The target is a NADAR domain-containing protein from a marine sediment metagenome.

Target sequence: MIGPFRGKYRFLSNFWSCSVLYEGITYPSAEHAYQAAKTIDPQQRLLISQNCPTPGDAKRMGRTLTLRKDWDTMKLLVMKNVVRCKFTQNQTLRNKLILTGSEELIEVNTWRDIFWGIYQGKGQNHLGKLLMLVRSELQKVRNYHDNLSHRKS

Starting minibinder: MTLEEVKALIRKIAKEMGVSVEDLPGGLTSKQRQEFAKRFVQRQDLSEEYSNWLYYDLSDALAQVDYLEDLEEFFKQMYTIYKSYAEQ

Modelled complex:
Amino acid sequence: MIGPFRGKYRFLSNFWSCSVLYEGITYPSAEHAYQAAKTIDPQQRLLISQNCPTPGDAKRMGRTLTLRKDWDTMKLLVMKNVVRCKFTQNQTLRNKLILTGSEELIEVNTWRDIFWGIYQGKGQNHLGKLLMLVRSELQKVRNYHDNLSHRKS
Amino acid sequence: MTLEEVKALIRKIAKEMGVSVEDLPGGLTSKQRQEFAKRFVQRQDLSEEYSNWLYYDLSDALAQVDYLEDLEEFFKQMYTIYKSYAEQ
Repeated sequence: MIGPFRGKYRFLSNFWSCSVLYEGITYPSAEHAYQAAKTIDPQQRLLISQNCPTPGDAKRMGRTLTLRKDWDTMKLLVMKNVVRCKFTQNQTLRNKLILTGSEELIEVNTWRDIFWGIYQGKGQNHLGKLLMLVRSELQKVRNYHDNLSHRKS
Repeated sequence: MTLEEVKALIRKIAKEMGVSVEDLPGGLTSKQRQEFAKRFVQRQDLSEEYSNWLYYDLSDALAQVDYLEDLEEFFKQMYTIYKSYAEQ
């Protein structure tokens, strides 16, 4: 079991600094991309990408947005796609995620999030579930390429 | 450190920086969050690696945690965790 996402596992956190190209804009973290997706206004998305020095600033700006009408039904799919972008576009992060093998990934937190993670033993751990899903997808792609390489040799 | 020692250090740093303790959850600028975390970490006898990990944990928490009590407990928990790593 891996959680909380701290220390050597901090790369699993949405707060990890990395380039995430999502829907035509490059963000400095998965958190920036997720918060920007709350609006359909491309100028607000650009503002989050350019004027939020840290993921914490992006999270606070996300709280001020007029949410797109479908946000509650879309937020899981948005997070899945953002996490997929993060780990497919960044080779070091991709390799680190694969190396977690089959360990259960649990977003243990102290900010009372029971949807994305676990707070005081309660929650749905949707972020952890999405990370494990993306890990499985990446392991399958690596196995396919490894098999092609062996057949060519 | 105990929780009361952590609380006292938090208040000492807030006073040094001229910020209100009530502003620590979500009310600091990014530069203030970074400086606050730096000052807390610099008072700890930890390796460079564990100091760097604690610094990021604390600065991230200053941006995410909405309640002072939760923030104080988090500072204590993370200090305790990294201190225990250094003793192993």

The structures here are computed rather than measured, so every effect on binding is a prediction.

## Candidate 1: Q34R and Y67E

The binder's Gln34, in helix 2, only grazes target Thr54, while its loop residue Tyr67 rests against target Arg112. Relative to the starting design, our first incumbent, these mutations make a poorer predicted binder.

Arg34 gains nothing, Glu67 forms no lasting contact, and the binder's Leu28 loses its backbone hydrogen bond to target Arg60. A nearby arginine evidently does not guarantee a glutamate a salt bridge.

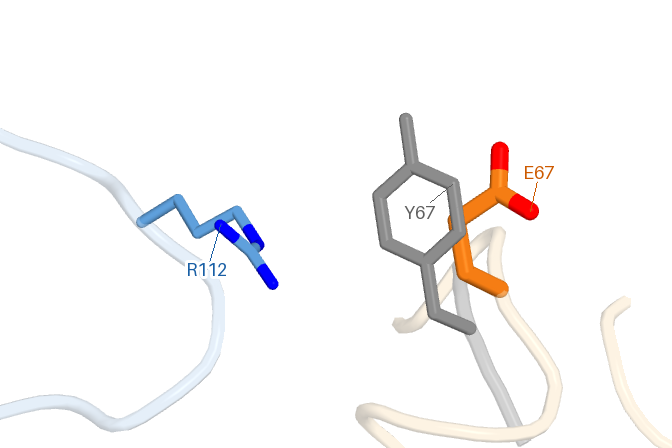
Y67E beside target Arg112, with the old side chain gray, the new one orange and target residues blue. Here and below, any dashes link polar atoms that lie close in one sampled model; the text goes by what most predictions agree on, which may be fewer bonds.

## Candidate 2: A63G and Y67H

Binder Ala63, in helix 3, sits against target Gly56, and Tyr67 against target Arg112. Once both mutations are introduced, the modelled interaction strengthens, and this becomes the incumbent.

Neither new residue makes much contact. Elsewhere, binder Asp57 gains a hydrogen bond to the backbone of target Gly7, Val65 meets target Trp111, and Gln64 now bonds to target Lys59 through the backbone, although Leu28 lets go of target Arg60. Removing a methyl group may let helix 3 settle differently, but neither mutation is isolated.

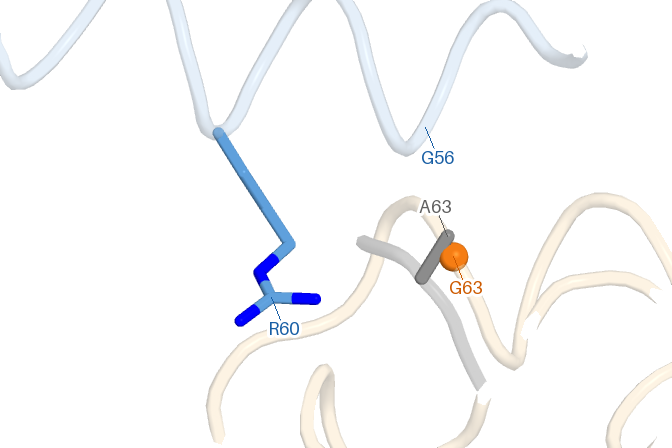
A63G with target Gly56 and Arg60.

## Candidate 3: D70E and F74Y

In helix 4, binder Asp70 forms a salt bridge with target Arg112, a backbone hydrogen bond with Thr110, and lies against Thr110 and Trp111. Binder Phe74 leans on target Arg6 and Trp111. Carrying these mutations, the binder is predicted to bind far worse than the incumbent.

No reliable placement emerges. Both substitutions look conservative, but each adds length, perhaps more than this patch can accommodate.

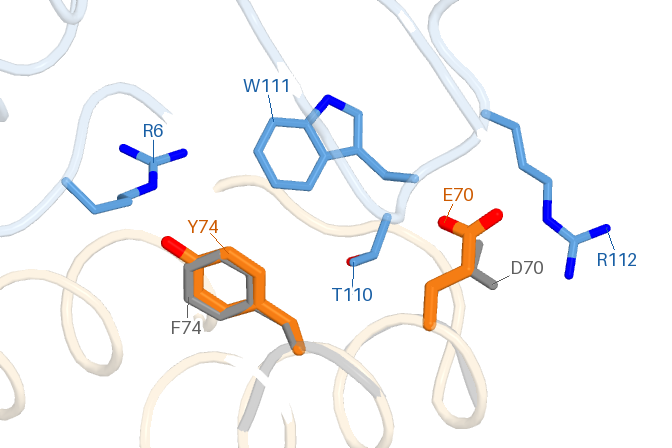
F74Y and D70E, overlaid on the incumbent's pose, with target Arg6, Thr110, Trp111 and Arg112.

## Candidate 4: D57Q and Q77N

Binder Asp57 lies against target Arg6 and hydrogen-bonds to the Gly7 backbone; binder Gln77 just brushes target Thr110. The computed effect on binding is strongly detrimental.

The binder's position becomes uncertain. I would suspect D57Q, which removes a short, charged hydrogen-bond acceptor beside an arginine, though Q77N may contribute.

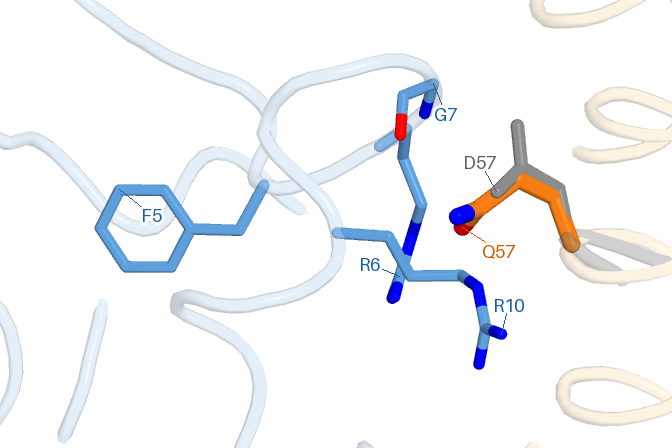
D57Q, overlaid on the incumbent's pose, with target Phe5, Arg6, Gly7 and Arg10.

## Candidate 5: R33K and Q77T

The binder's Arg33 hydrogen-bonds to target Thr54 and pairs with target Asp57, while Gln77 is peripheral. With these mutations, the modelled complex appears much less stable than the incumbent's.

Lys33 keeps the hydrogen bond but loses the salt bridge, and its charge sits near target Arg60. Thr77 has no persistent partner. Arginine's broad guanidinium can probably span both partners in a way that lysine's single amine cannot.

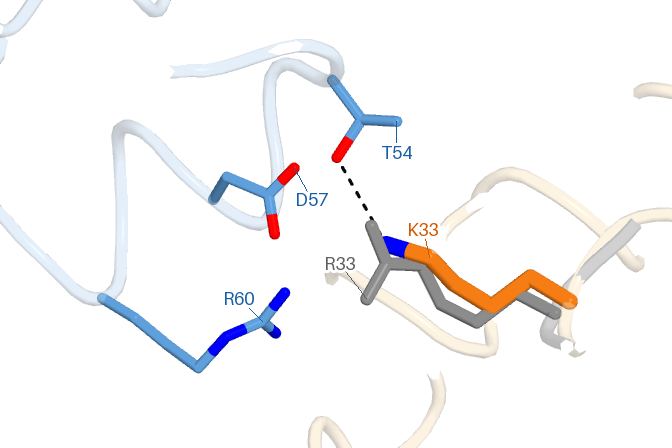
R33K with target Thr54, Asp57 and Arg60.

## Candidate 6: Q64H and D70N

Binder Gln64 nestles against target Phe15 and Trp111, with a backbone hydrogen bond to Lys59. Binder Asp70 engages the target's Thr110 to Arg112 loop. Relative to the incumbent, the mutations make a far poorer predicted binder.

The model finds no convincing arrangement. Asparagine cannot preserve the salt bridge to target Arg112, and a rigid histidine ring may fit less well than glutamine; either could be responsible.

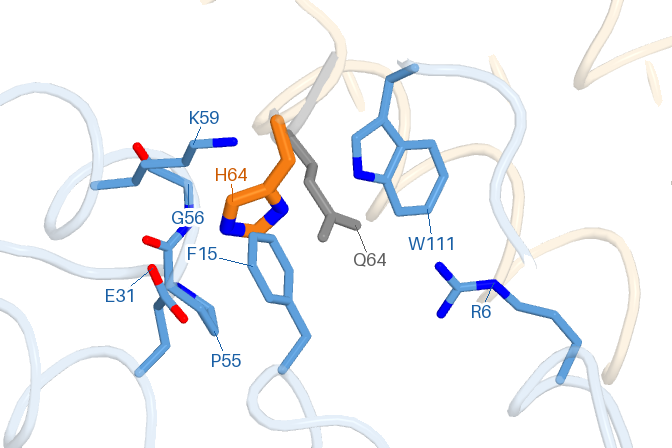
Q64H, overlaid on the incumbent's pose, with target residues including Phe15, Lys59 and Trp111.

## Candidate 7: D60E and Y82W

Binder Asp60 pairs with target Arg10 and touches Phe15. Binder Tyr82 lies against target Gly7 and hydrogen-bonds to its backbone. Once these mutations are introduced, the predicted interaction weakens sharply.

The binder cannot be placed with confidence. Glutamate may overreach the salt bridge's geometry, while tryptophan adds bulk and lacks tyrosine's hydroxyl.

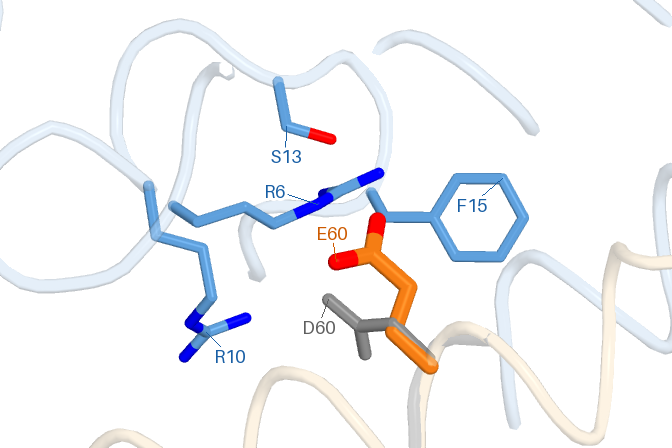
D60E, overlaid on the incumbent's pose, with target Arg6, Arg10, Ser13 and Phe15.

## Candidate 8: V65A and F74E

The binder's loop residue Val65 touches target Trp111, and Phe74 rests on target Arg6 and Trp111. Carrying both mutations, the binder is expected to bind better, and it becomes the incumbent.

Glu74 forms a salt bridge with target Arg6 and both packs against and hydrogen-bonds to Thr110. Ala65 makes a backbone hydrogen bond to target Arg60, and binder His67 now reaches target Arg112. Binder Asp70 and Glu73 give up some contact with that loop. A carboxylate plausibly suits this polar, positive patch better than a ring, though V65A may share the credit.

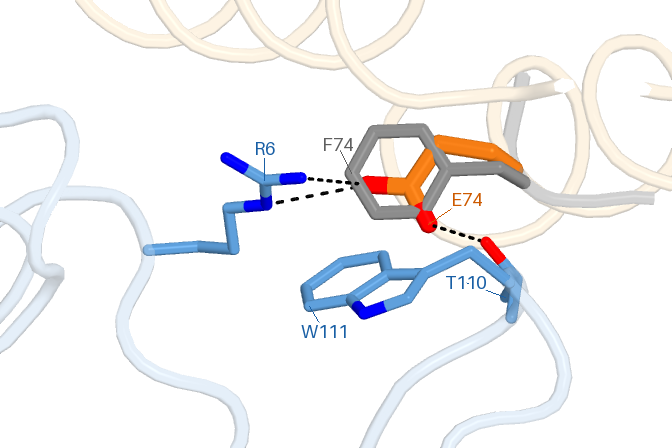
F74E with target Arg6, Thr110 and Trp111.

## Candidate 9: S20P and W53Y

Binder Ser20 is a loop residue with no regular target contact, whereas Trp53, in helix 3, covers target Gly7 and Lys8. The predicted effect of the pair is detrimental.

Tyr53 retains both neighbours, Pro20 stays unengaged, and binder Gln64 even gains a hydrogen bond to target Trp111. The contacts do not explain the decline; a smaller ring or a stiffer loop might.

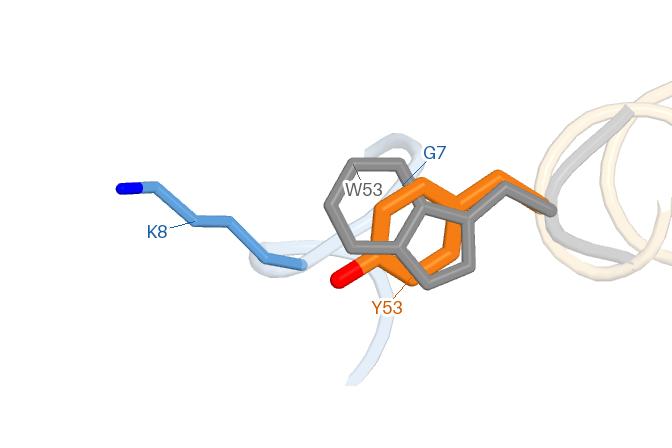
W53Y with target Gly7 and Lys8.

## Candidate 10: W53Y and L58A

The same mutation of binder Trp53, over target Gly7 and Lys8, now accompanies one at Leu58, which has no stable target contact. The modelled complex appears less stable than the incumbent's.

Tyr53 keeps only Gly7, Ala58 stays out of contact, and binder Asp60 loses a salt bridge that it makes to target Arg6 in the incumbent. Both W53Y candidates decline, suggesting that the larger indole covers this loop better.

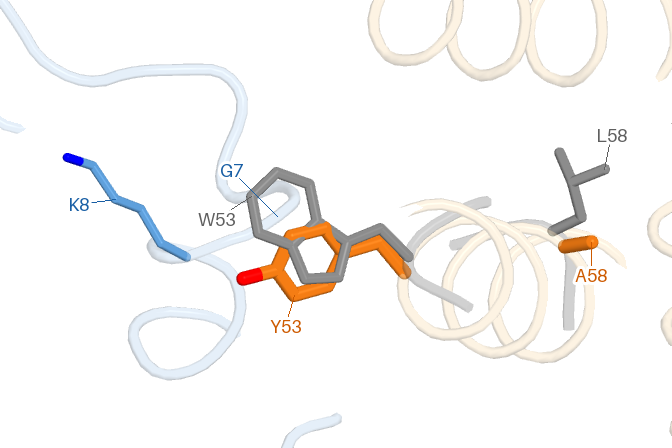
W53Y and L58A with target Gly7 and Lys8.

## Candidate 11: R33Q and E74Q

Binder Arg33 holds target Thr54 and Asp57, and binder Glu74 holds target Arg6 and Thr110. Relative to the incumbent, replacing both with glutamine makes a much poorer predicted binder.

Gln33 merely skims target Thr54 and Arg60. Gln74 keeps its Thr110 contacts but cannot form the salt bridge. A new hydrogen bond from binder Gln64 to target Arg6 apparently does not make up for the lost charge pairing.

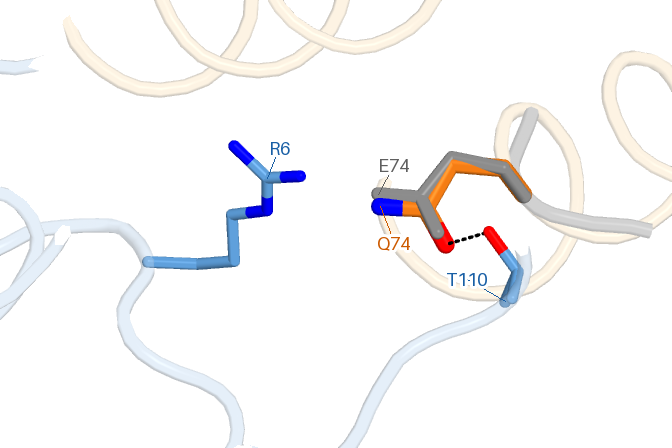
E74Q with target Arg6 and Thr110.

## Candidate 12: S30N and Q64W

Binder Ser30 lightly touches target Pro53, Thr54 and Asp57, while Gln64 contacts target Phe15, Trp111 and Lys59. Once the mutations are introduced, the computed interaction weakens.

Asn30 remains marginal. Trp64 keeps the aromatic neighbours but loses the backbone bond to Lys59. The links from binder Asp57 to target Gly7, Asp60 to target Arg6 and His67 to target Arg112 also go, so the bulky ring may be nudging the binder out of register.

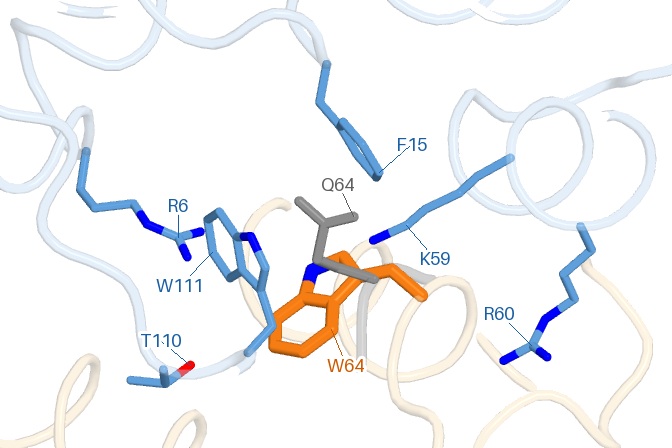
Q64W with target residues including Phe15, Lys59 and Trp111.

## Candidate 13: R33H and A61V

Binder Arg33 bridges target Thr54 and Asp57, and binder Ala61 sits at the edge of target Arg6. Carrying these mutations, the binder is predicted to bind far worse than the incumbent.

His33 loses both partners, and Val61 makes only glancing contacts. Binder Ser30 picks up hydrogen bonds to target Thr54 and Asp57, but Gly63 and Ala65 lose their backbone bonds to target Arg60. Every replacement of Arg33 has removed its salt bridge and fared badly, which points to arginine despite the accompanying mutations.

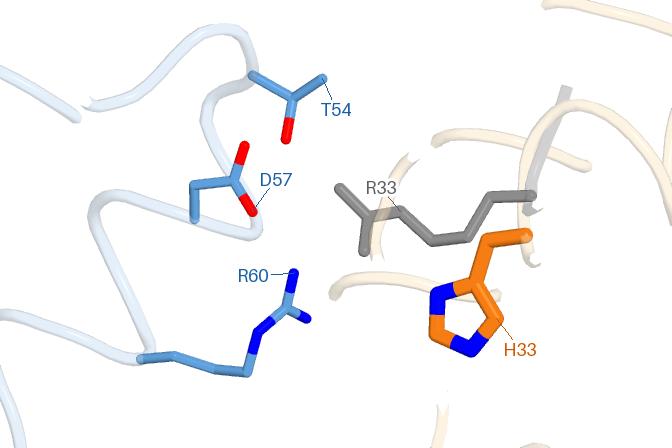
R33H with target Thr54, Asp57 and Arg60.

## Candidate 14: S30Y and H67E

Binder Ser30 sits just off target Pro53, Thr54 and Asp57, and His67 rests on target Arg112. The expected effect on binding is severely detrimental.

No dependable binding mode appears. Tyrosine may be too large for serine's space, and glutamate at binder position 67 has again accompanied a decline.

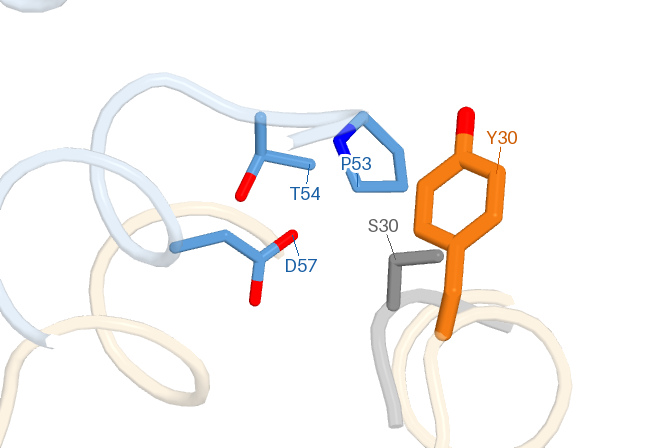
S30Y with target Pro53, Thr54 and Asp57.

## Candidate 15: G26W and K31E

The binder's loop residue Gly26 scarcely reaches target Arg60, and Lys31 has no consistent partner. With these mutations, the modelled complex appears more stable, and this becomes the incumbent.

Trp26 lies against target Arg60 and Arg63 and makes a backbone hydrogen bond to Arg60. Binder Pro25 and Leu62 gain similar bonds, while Ala65 loses its own. Binder Asp60 loses its bridge to target Arg6, and Arg33 sits near the like charge of target Arg60.

An indole suits arginine's flat, positive face, making Trp26 the likelier contributor. Glu31 makes no steady contact, but it could help by making the binder more negative near this basic surface.

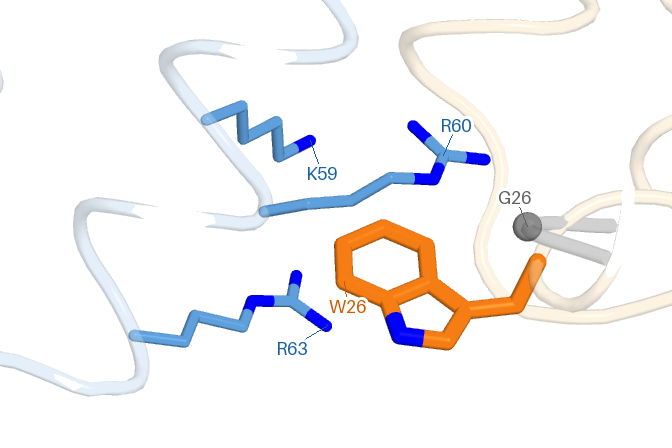
G26W with target Lys59, Arg60 and Arg63.

## What this target wants

The best design carries G26W, K31E, A63G, V65A, Y67H and F74E. Its interface is confidently modelled, and it is predicted to bind far better than the starting design.

Final sequence: MTLEEVKALIRKIAKEMGVSVEDLPWGLTSEQRQEFAKRFVQRQDLSEEYSNWLYYDLSDALGQADHLEDLEEEFKQMYTIYKSYAEQ

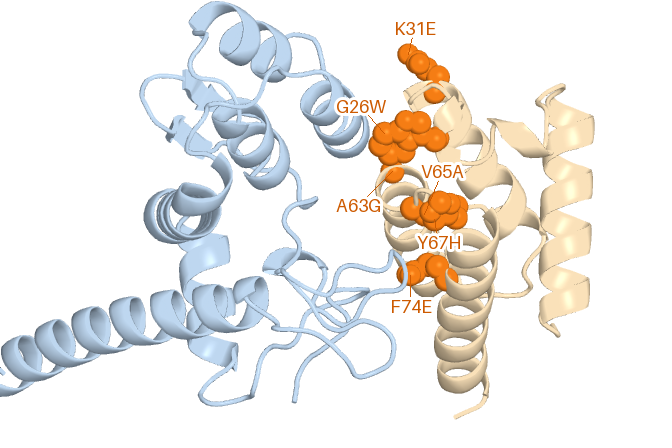
The final complex, with the target pale blue, the binder pale orange and side chains that differ from the start as orange spheres.

The predictions favor well-placed carboxylates against the target's arginines: binder Asp57 and Glu74 at Arg6, Asp60 at Arg10, Asp66 at Arg63, and Glu69 and Asp70 at Arg112. In the opposite direction, binder Arg33 pairs with target Asp57.

They also favor broad aromatics, with binder Trp26 over target Arg60 and Arg63, and Trp53 and Tyr82 at the target's Gly7 loop. Binder Gln64 fits against target Phe15 and Trp111, and small residues at binder positions 63 and 65 go with backbone hydrogen bonding to target Arg60.

Since the mutations came in pairs, single-position advice remains an inference. On these predictions, avoid replacing binder Arg33, lengthening or neutralizing the acids at 57, 60 and 70, neutralizing Glu74, shrinking Trp53, enlarging Ser30, or putting a ring at 64 or glutamate at 67.